# Mutating a nanobody against a DUF1858 protein

The target is a bacterial DUF1858 domain-containing protein.

Target sequence: MSDENNPIDSEMTVLDIISRHRRTEAVFKSYDDQAGECICCHALFEPVRDVAKKYNLDLEKLLAELEAAQ

Starting nanobody binder, numbered sequentially along its chain: QVQLVESGGGSVQAGGSLRLSCAASGSIDRILMLGWYRQAPGKQRELVAAIASAGTTKYADFVKGRFTISRDNAKNTVYLQMNSLKPEDTAVYYCKAFLLTDDPDADADDYWGQGTQVTVSS

Predicted complex (target, then binder):
Amino acid sequence: MSDENNPIDSEMTVLDIISRHRRTEAVFKSYDDQAGECICCHALFEPVRDVAKKYNLDLEKLLAELEAAQ
Amino acid sequence: QVQLVESGGGSVQAGGSLRLSCAASGSIDRILMLGWYRQAPGKQRELVAAIASAGTTKYADFVKGRFTISRDNAKNTVYLQMNSLKPEDTAVYYCKAFLLTDDPDADADDYWGQGTQVTVSS
């Protein structure tokens, strides 16, 4: 059963998100060129807020894209 | 397809040590994470330790420095060194591989080993 009432938040780790919503993997991949590395490979256990900070990404935009990919 | 074979389980007295091994074979190039999970009777399966393809690790809070996950890439094998074992560590320990998906419409590619029993007596 999909987790319709459990929105993606900035405290969830990359692993948490892609495990629950595998289409979100593509969202992270779309940022790999900007990050200069595979985000899923290198930041798998990090909260999304820390991923955005580490790679200088727009957190609100990233969360919106992750939500839309669900 | 990925196949995972665990070994190294057994019985030990509290304070003792065990080393679990998990040999991976098959389509191992797509593995994003290898991890150890455990399940005690009547409890949900829970993460113990995991190692990502880039080498970063994660441990559950209950591990408290007692366990170490490591990987030998030449043997495609992940290890869990368990020290200072307690009776509450008694469980079946499972190896898990989490793979990058190549089919966005399919379920996530998770592969599990058969499990190996760890029993810690007081």

Every structure and binding outcome here is a computed prediction rather than a measurement.

## T to M at position 101

Does T to M at position 101, in CDR3, improve binding? No, predicted binding stays about the same.

Methionine keeps the backbone hydrogen bond to the target's E25 and adds packing against its R22 and E25, to no evident benefit. The starting design remains the running best.

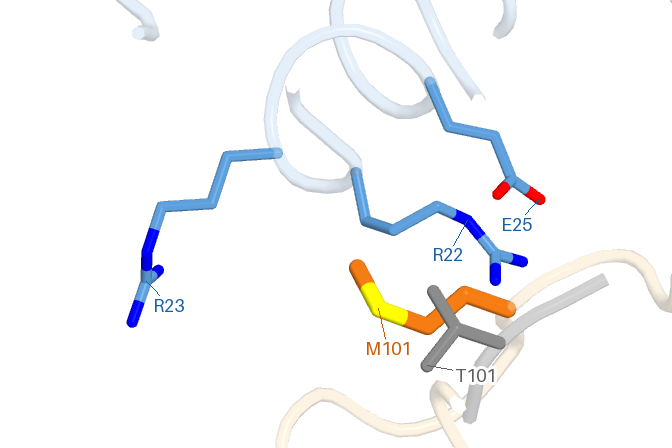
T to M at position 101, with the old side chain gray, the new one orange, and target R22, R23 and E25 blue. Here and below, any dashes link polar atoms that lie close in one sampled model; a bond that most other predictions lack is treated as absent in the text.

## M to V at position 33

Which word fits binding after M to V at position 33, in CDR1: stronger or weaker? Far weaker, by prediction.

Valine still meets the target's L15, L44 and F45, but binder L32 loses target C40 and C41, and binder A52 loses target L44. The shorter, branched side chain may change how its neighbours sit. Methionine stays.

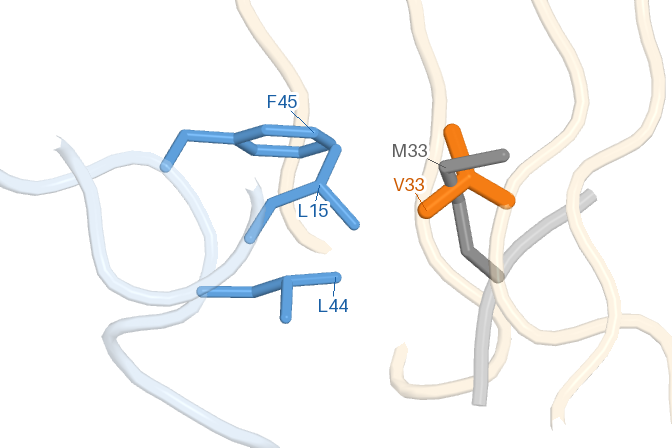
M to V at position 33, beside target L15, L44 and F45.

## T to V at position 57

Would T to V at position 57, in CDR2, make binding worse or better? Neither, in the prediction.

Both residues only graze the target's F45, so trading a hydroxyl for a methyl probably matters little. Threonine stays.

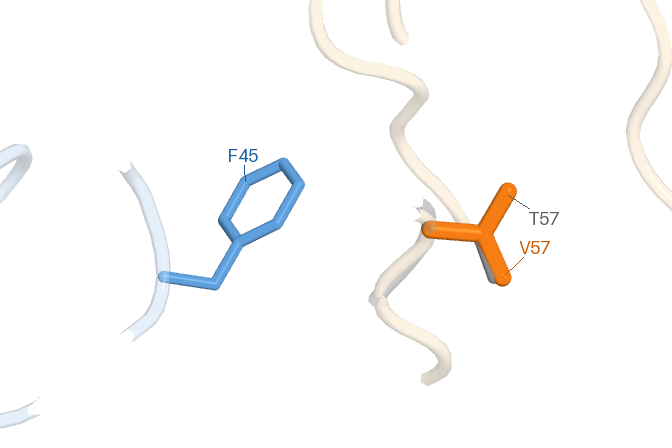
T to V at position 57, with target F45.

## T to P at position 56

Can you tell whether T to P at position 56, in CDR2, tightens or loosens binding? This variant is predicted to bind more tightly than the running best.

Threonine only brushes the target's H42 and F45, whereas proline rests against H42. Binder A54 also gains a backbone-to-backbone hydrogen bond with target C41. Proline's ring restricts the backbone and may hold the loop in a suitable shape. This variant becomes the running best.

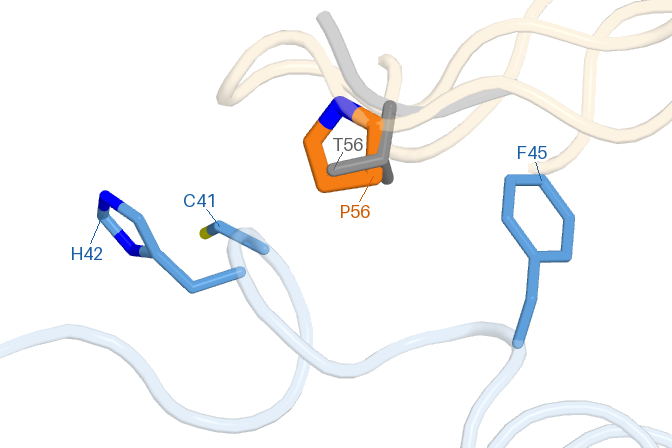
T to P at position 56, with target C41, H42 and F45.

## L to T at position 34

Does L to T at position 34, in CDR1, help? No, computed binding is about level.

Neither residue touches the target consistently, and losing the contact between binder P104 and target R23 has no apparent cost. Leucine stays.

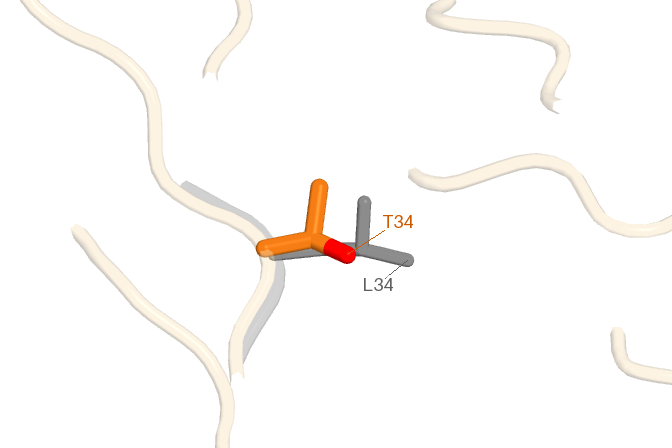
L to T at position 34, with no target residue near enough to draw.

## A to S at position 52

Is binding stronger or weaker with A to S at position 52, in CDR2? Neither; it is predicted to be about equal.

Alanine lies against the target's L44 and F45. Serine keeps the L44 contact and hydrogen-bonds to the backbone of target C41, but binder A54 loses its own bond there. Gains and losses may cancel. Alanine stays.

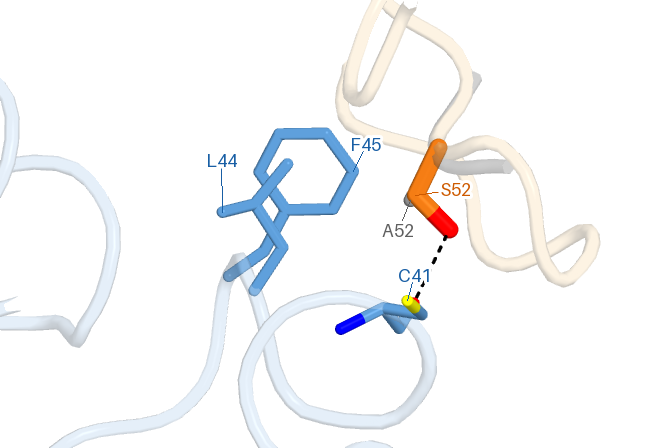
A to S at position 52, with target C41, L44 and F45.

## M to F at position 33

Would M to F at position 33 make a worse binder or a better one? Worse, according to the prediction.

In the running best, methionine contacts target L44 and F45. Phenylalanine adds target L15, while binder L100 and T101 gain contacts with target R22. Yet binder L32 again loses target C40 and C41, and binder F98 loses target I18. The rigid ring may displace its neighbours where flexible methionine accommodates them. The mutation is dropped.

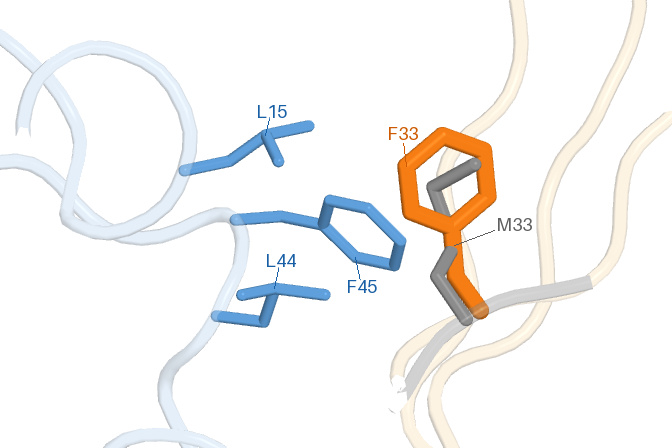
M to F at position 33, beside target L15, L44 and F45.

## S to D at position 53

Would you say S to D at position 53, in CDR2, makes the binder hold more tightly or more loosely? More loosely, as modelled.

Serine skims the target's C41, while aspartate makes no lasting contact. Binder A54 loses its backbone bond to C41, and binder P104 leaves target R23. A charged group that prefers water may unsettle CDR2 here. Serine stays.

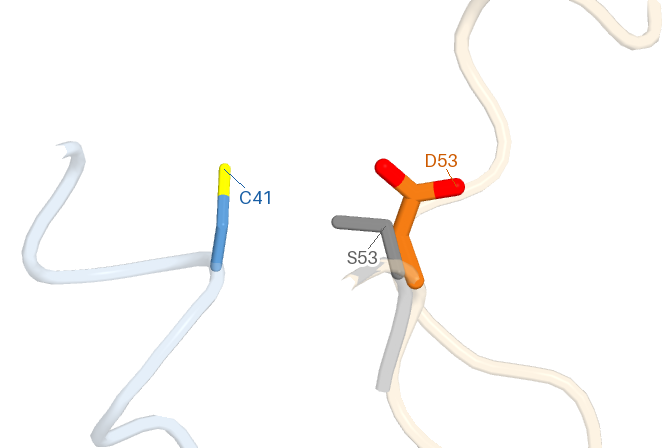
S to D at position 53, with target C41.

## I to V at position 51

Does I to V at position 51, in CDR2, improve binding? No, the prediction hardly moves.

Either side chain makes only glancing contact with target F45, so shortening it probably costs the interface little. Isoleucine stays.

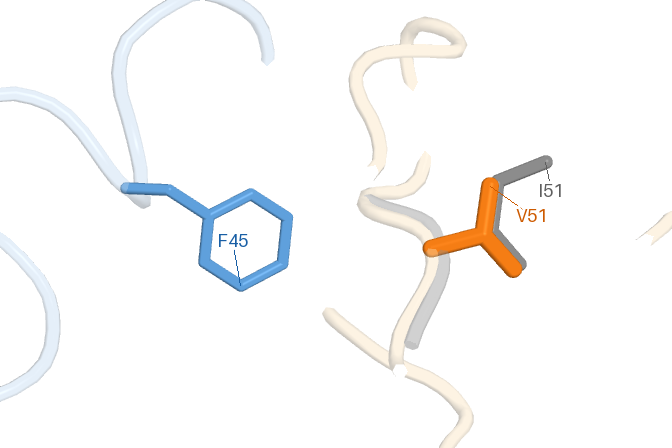
I to V at position 51, with target F45.

## P to D at position 104

Stronger or weaker: which describes binding after P to D at position 104, in CDR3? Neither; computed binding is about equal.

Aspartate gives up proline's packing against target R23 and finds no stable partner. Perhaps in compensation, binder T101 gains hydrogen bonds to target R22 and E25, and binder D109 forms a salt bridge with R22. Proline stays.

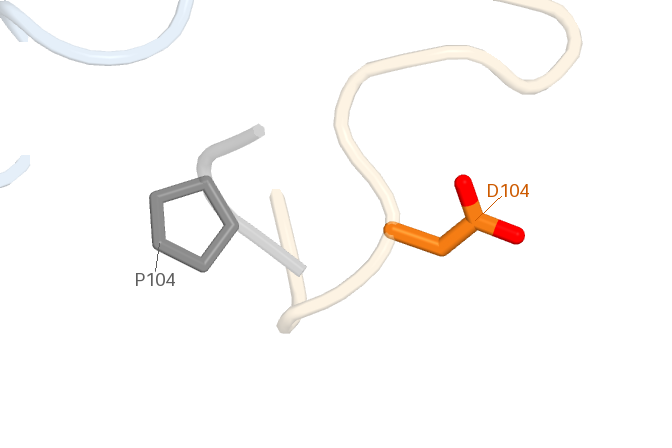
P to D at position 104, with the old binder overlaid on the new pose and no target residue near enough to draw.

## M to V at position 33, alongside P56

With binder P56 now in place, would M to V at position 33 make binding worse or better? Far worse, the prediction says again.

Valine touches target L15 as well as methionine's partners, L44 and F45. However, binder L32 loses target C40 and C41, and binder A54 loses its backbone bond to C41. Every replacement tried at position 33 breaks those L32 contacts, suggesting that methionine helps position its neighbour. It stays.

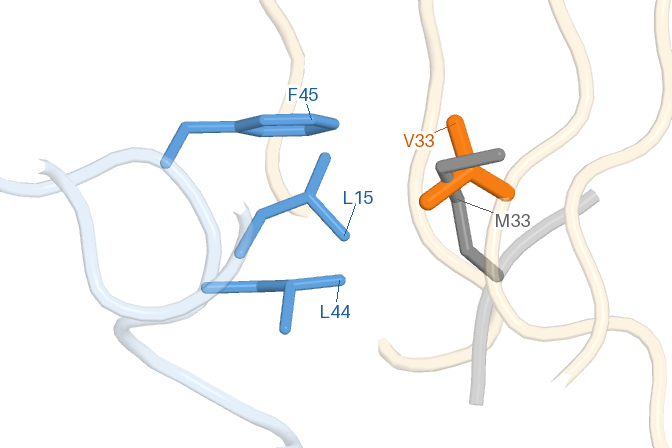
M to V at position 33, with target L15, L44 and F45.

## D to G at position 105

Can you say whether D to G at position 105, in CDR3, tightens or loosens binding? Neither; the variant is expected to bind about as well.

The salt bridge to target R23 dwindles to a faint touch. Such charge pairs compete with water, which may explain why this one seems dispensable. Aspartate stays.

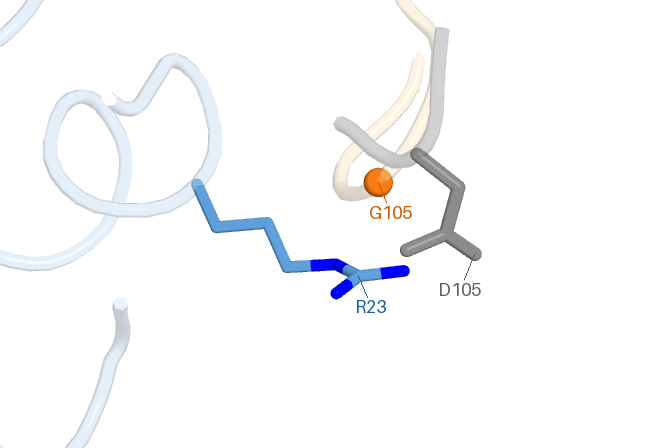
D to G at position 105, with target R23.

## K to N at position 58

Does K to N at position 58, in CDR2, raise affinity? No, predicted affinity is much the same.

Both residues lean against target F45, so that contact apparently needs neither lysine's length nor its charge. The mutation is not kept.

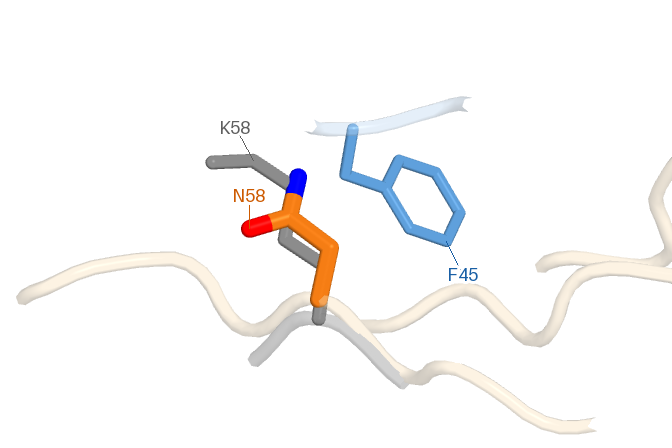
K to N at position 58, with target F45.

## T to Q at position 101

Which word suits binding after T to Q at position 101: stronger or weaker? Neither; modelled binding is about equal.

Glutamine adds packing against target R22 and preserves the hydrogen bond to target E25. That bond uses the binder's backbone, which may explain the tolerance for different side chains. Threonine stays.

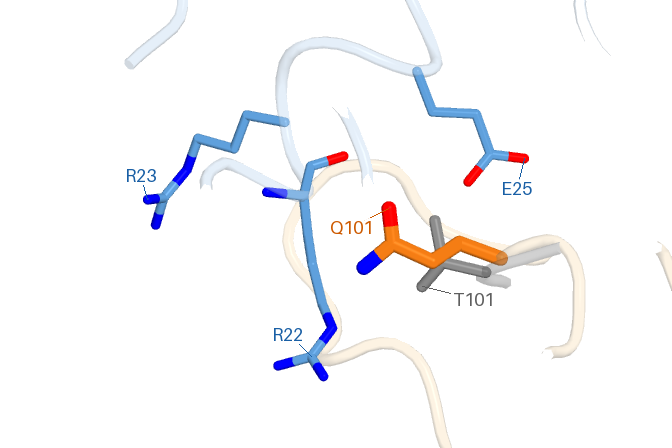
T to Q at position 101, with target R22, R23 and E25.

## L to W at position 100

Would L to W at position 100, in CDR3, make binding worse or better? Better, by prediction.

Leucine rests only against the target's E25. Tryptophan keeps that contact and reaches target K29, C38 and C40. Its broad ring plausibly covers the cysteines and the hydrocarbon stretches of the charged side chains. This variant, carrying P56 and W100, becomes the running best.

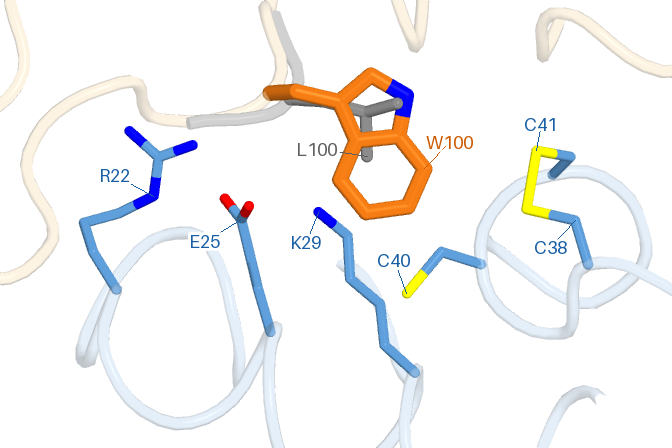
L to W at position 100, with target R22, E25, K29, C38, C40 and C41.

## F to W at position 98

Would you expect F to W at position 98, in CDR3, to tighten or loosen the hold? The variant is predicted to bind more loosely than the running best.

Phenylalanine sits against the target's helical residues L15, I18, S19 and R22. Tryptophan loses L15 while keeping the rest, suggesting that the larger ring fits this surface less well. Phenylalanine stays.

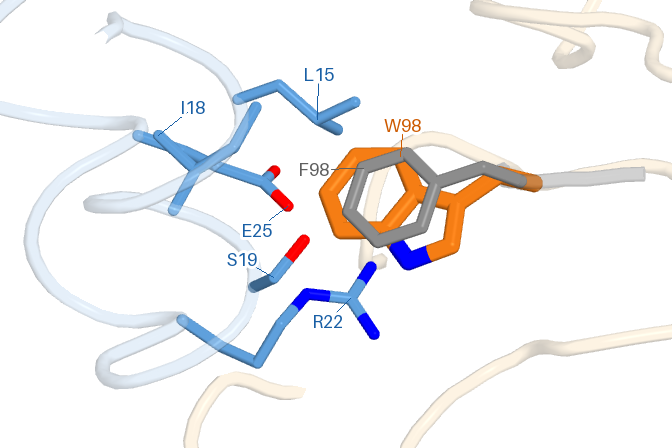
F to W at position 98, with target L15, I18, S19, R22 and E25.

## A to Q at position 108

Does A to Q at position 108, in CDR3, improve binding? No, computed binding stays about level.

Despite its extra reach, glutamine only grazes target R22, just as alanine does. Alanine stays.

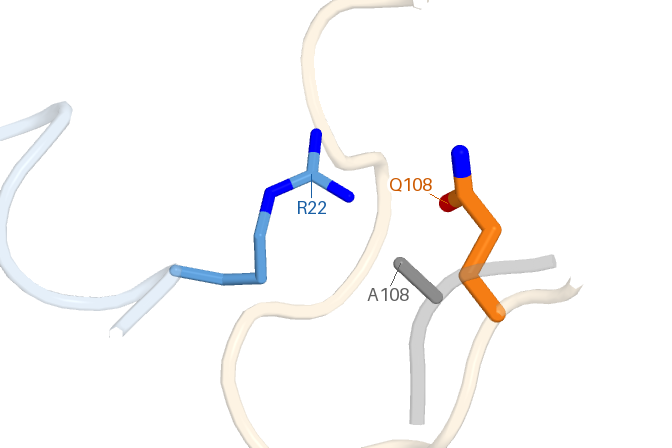
A to Q at position 108, with target R22.

## T to H at position 101

Is binding stronger or weaker after T to H at position 101? Neither; the predictions are about equal.

Threonine now lies against target R22 and E25. Histidine keeps the R22 packing and the backbone bond to E25. Binder D109 gains a salt bridge to target R22, possibly offsetting the contacts that binder P104 and D105 lose with target R23. Threonine stays.

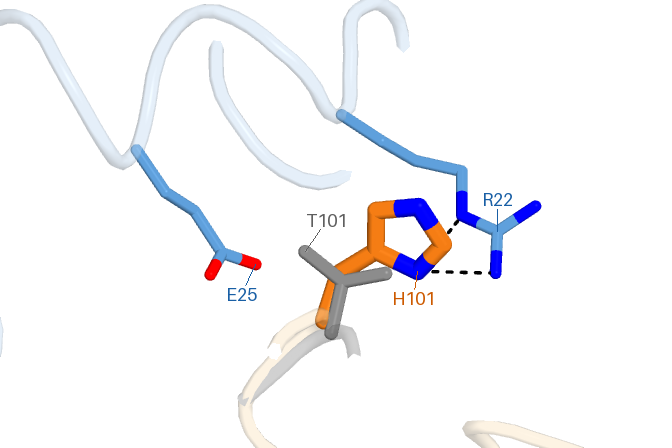
T to H at position 101, with target R22 and E25.

## What this target wants

The overall best design combines T to P at position 56 with L to W at position 100. It is predicted to bind far better than the start, with a confidently modelled interface.

Final sequence: QVQLVESGGGSVQAGGSLRLSCAASGSIDRILMLGWYRQAPGKQRELVAAIASAGPTKYADFVKGRFTISRDNAKNTVYLQMNSLKPEDTAVYYCKAFLWTDDPDADADDYWGQGTQVTVSS

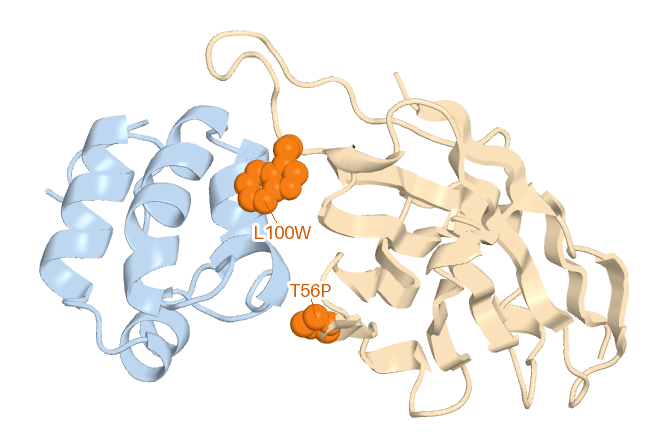
The final complex, with the target pale blue, the binder pale orange, and side chains that differ from the start as orange spheres.

The predictions favor hydrophobic side chains matched in shape to each site. In CDR3, that means broad W100 across the target's E25, K29, C38 and C40, but the smaller ring of F98 against its L15, I18, S19 and R22. In CDR1, they favor flexible M33 on target L44 and F45, with binder L32 reaching target C40 and C41. In CDR2, they favor rigid P56 against target H42, with small A52 and A54 close to the target surface and a hydrogen bond to the backbone of target C41.

The computed outcomes argue against valine or phenylalanine at binder position 33, aspartate at 53 and tryptophan at 98. They are largely indifferent to the mutations tried at 34, 51, 52, 57, 58, 101, 104, 105 and 108. Extra contacts alone do not ensure better predicted binding, and the favored mutations add packing while leaving their neighbours' contacts intact.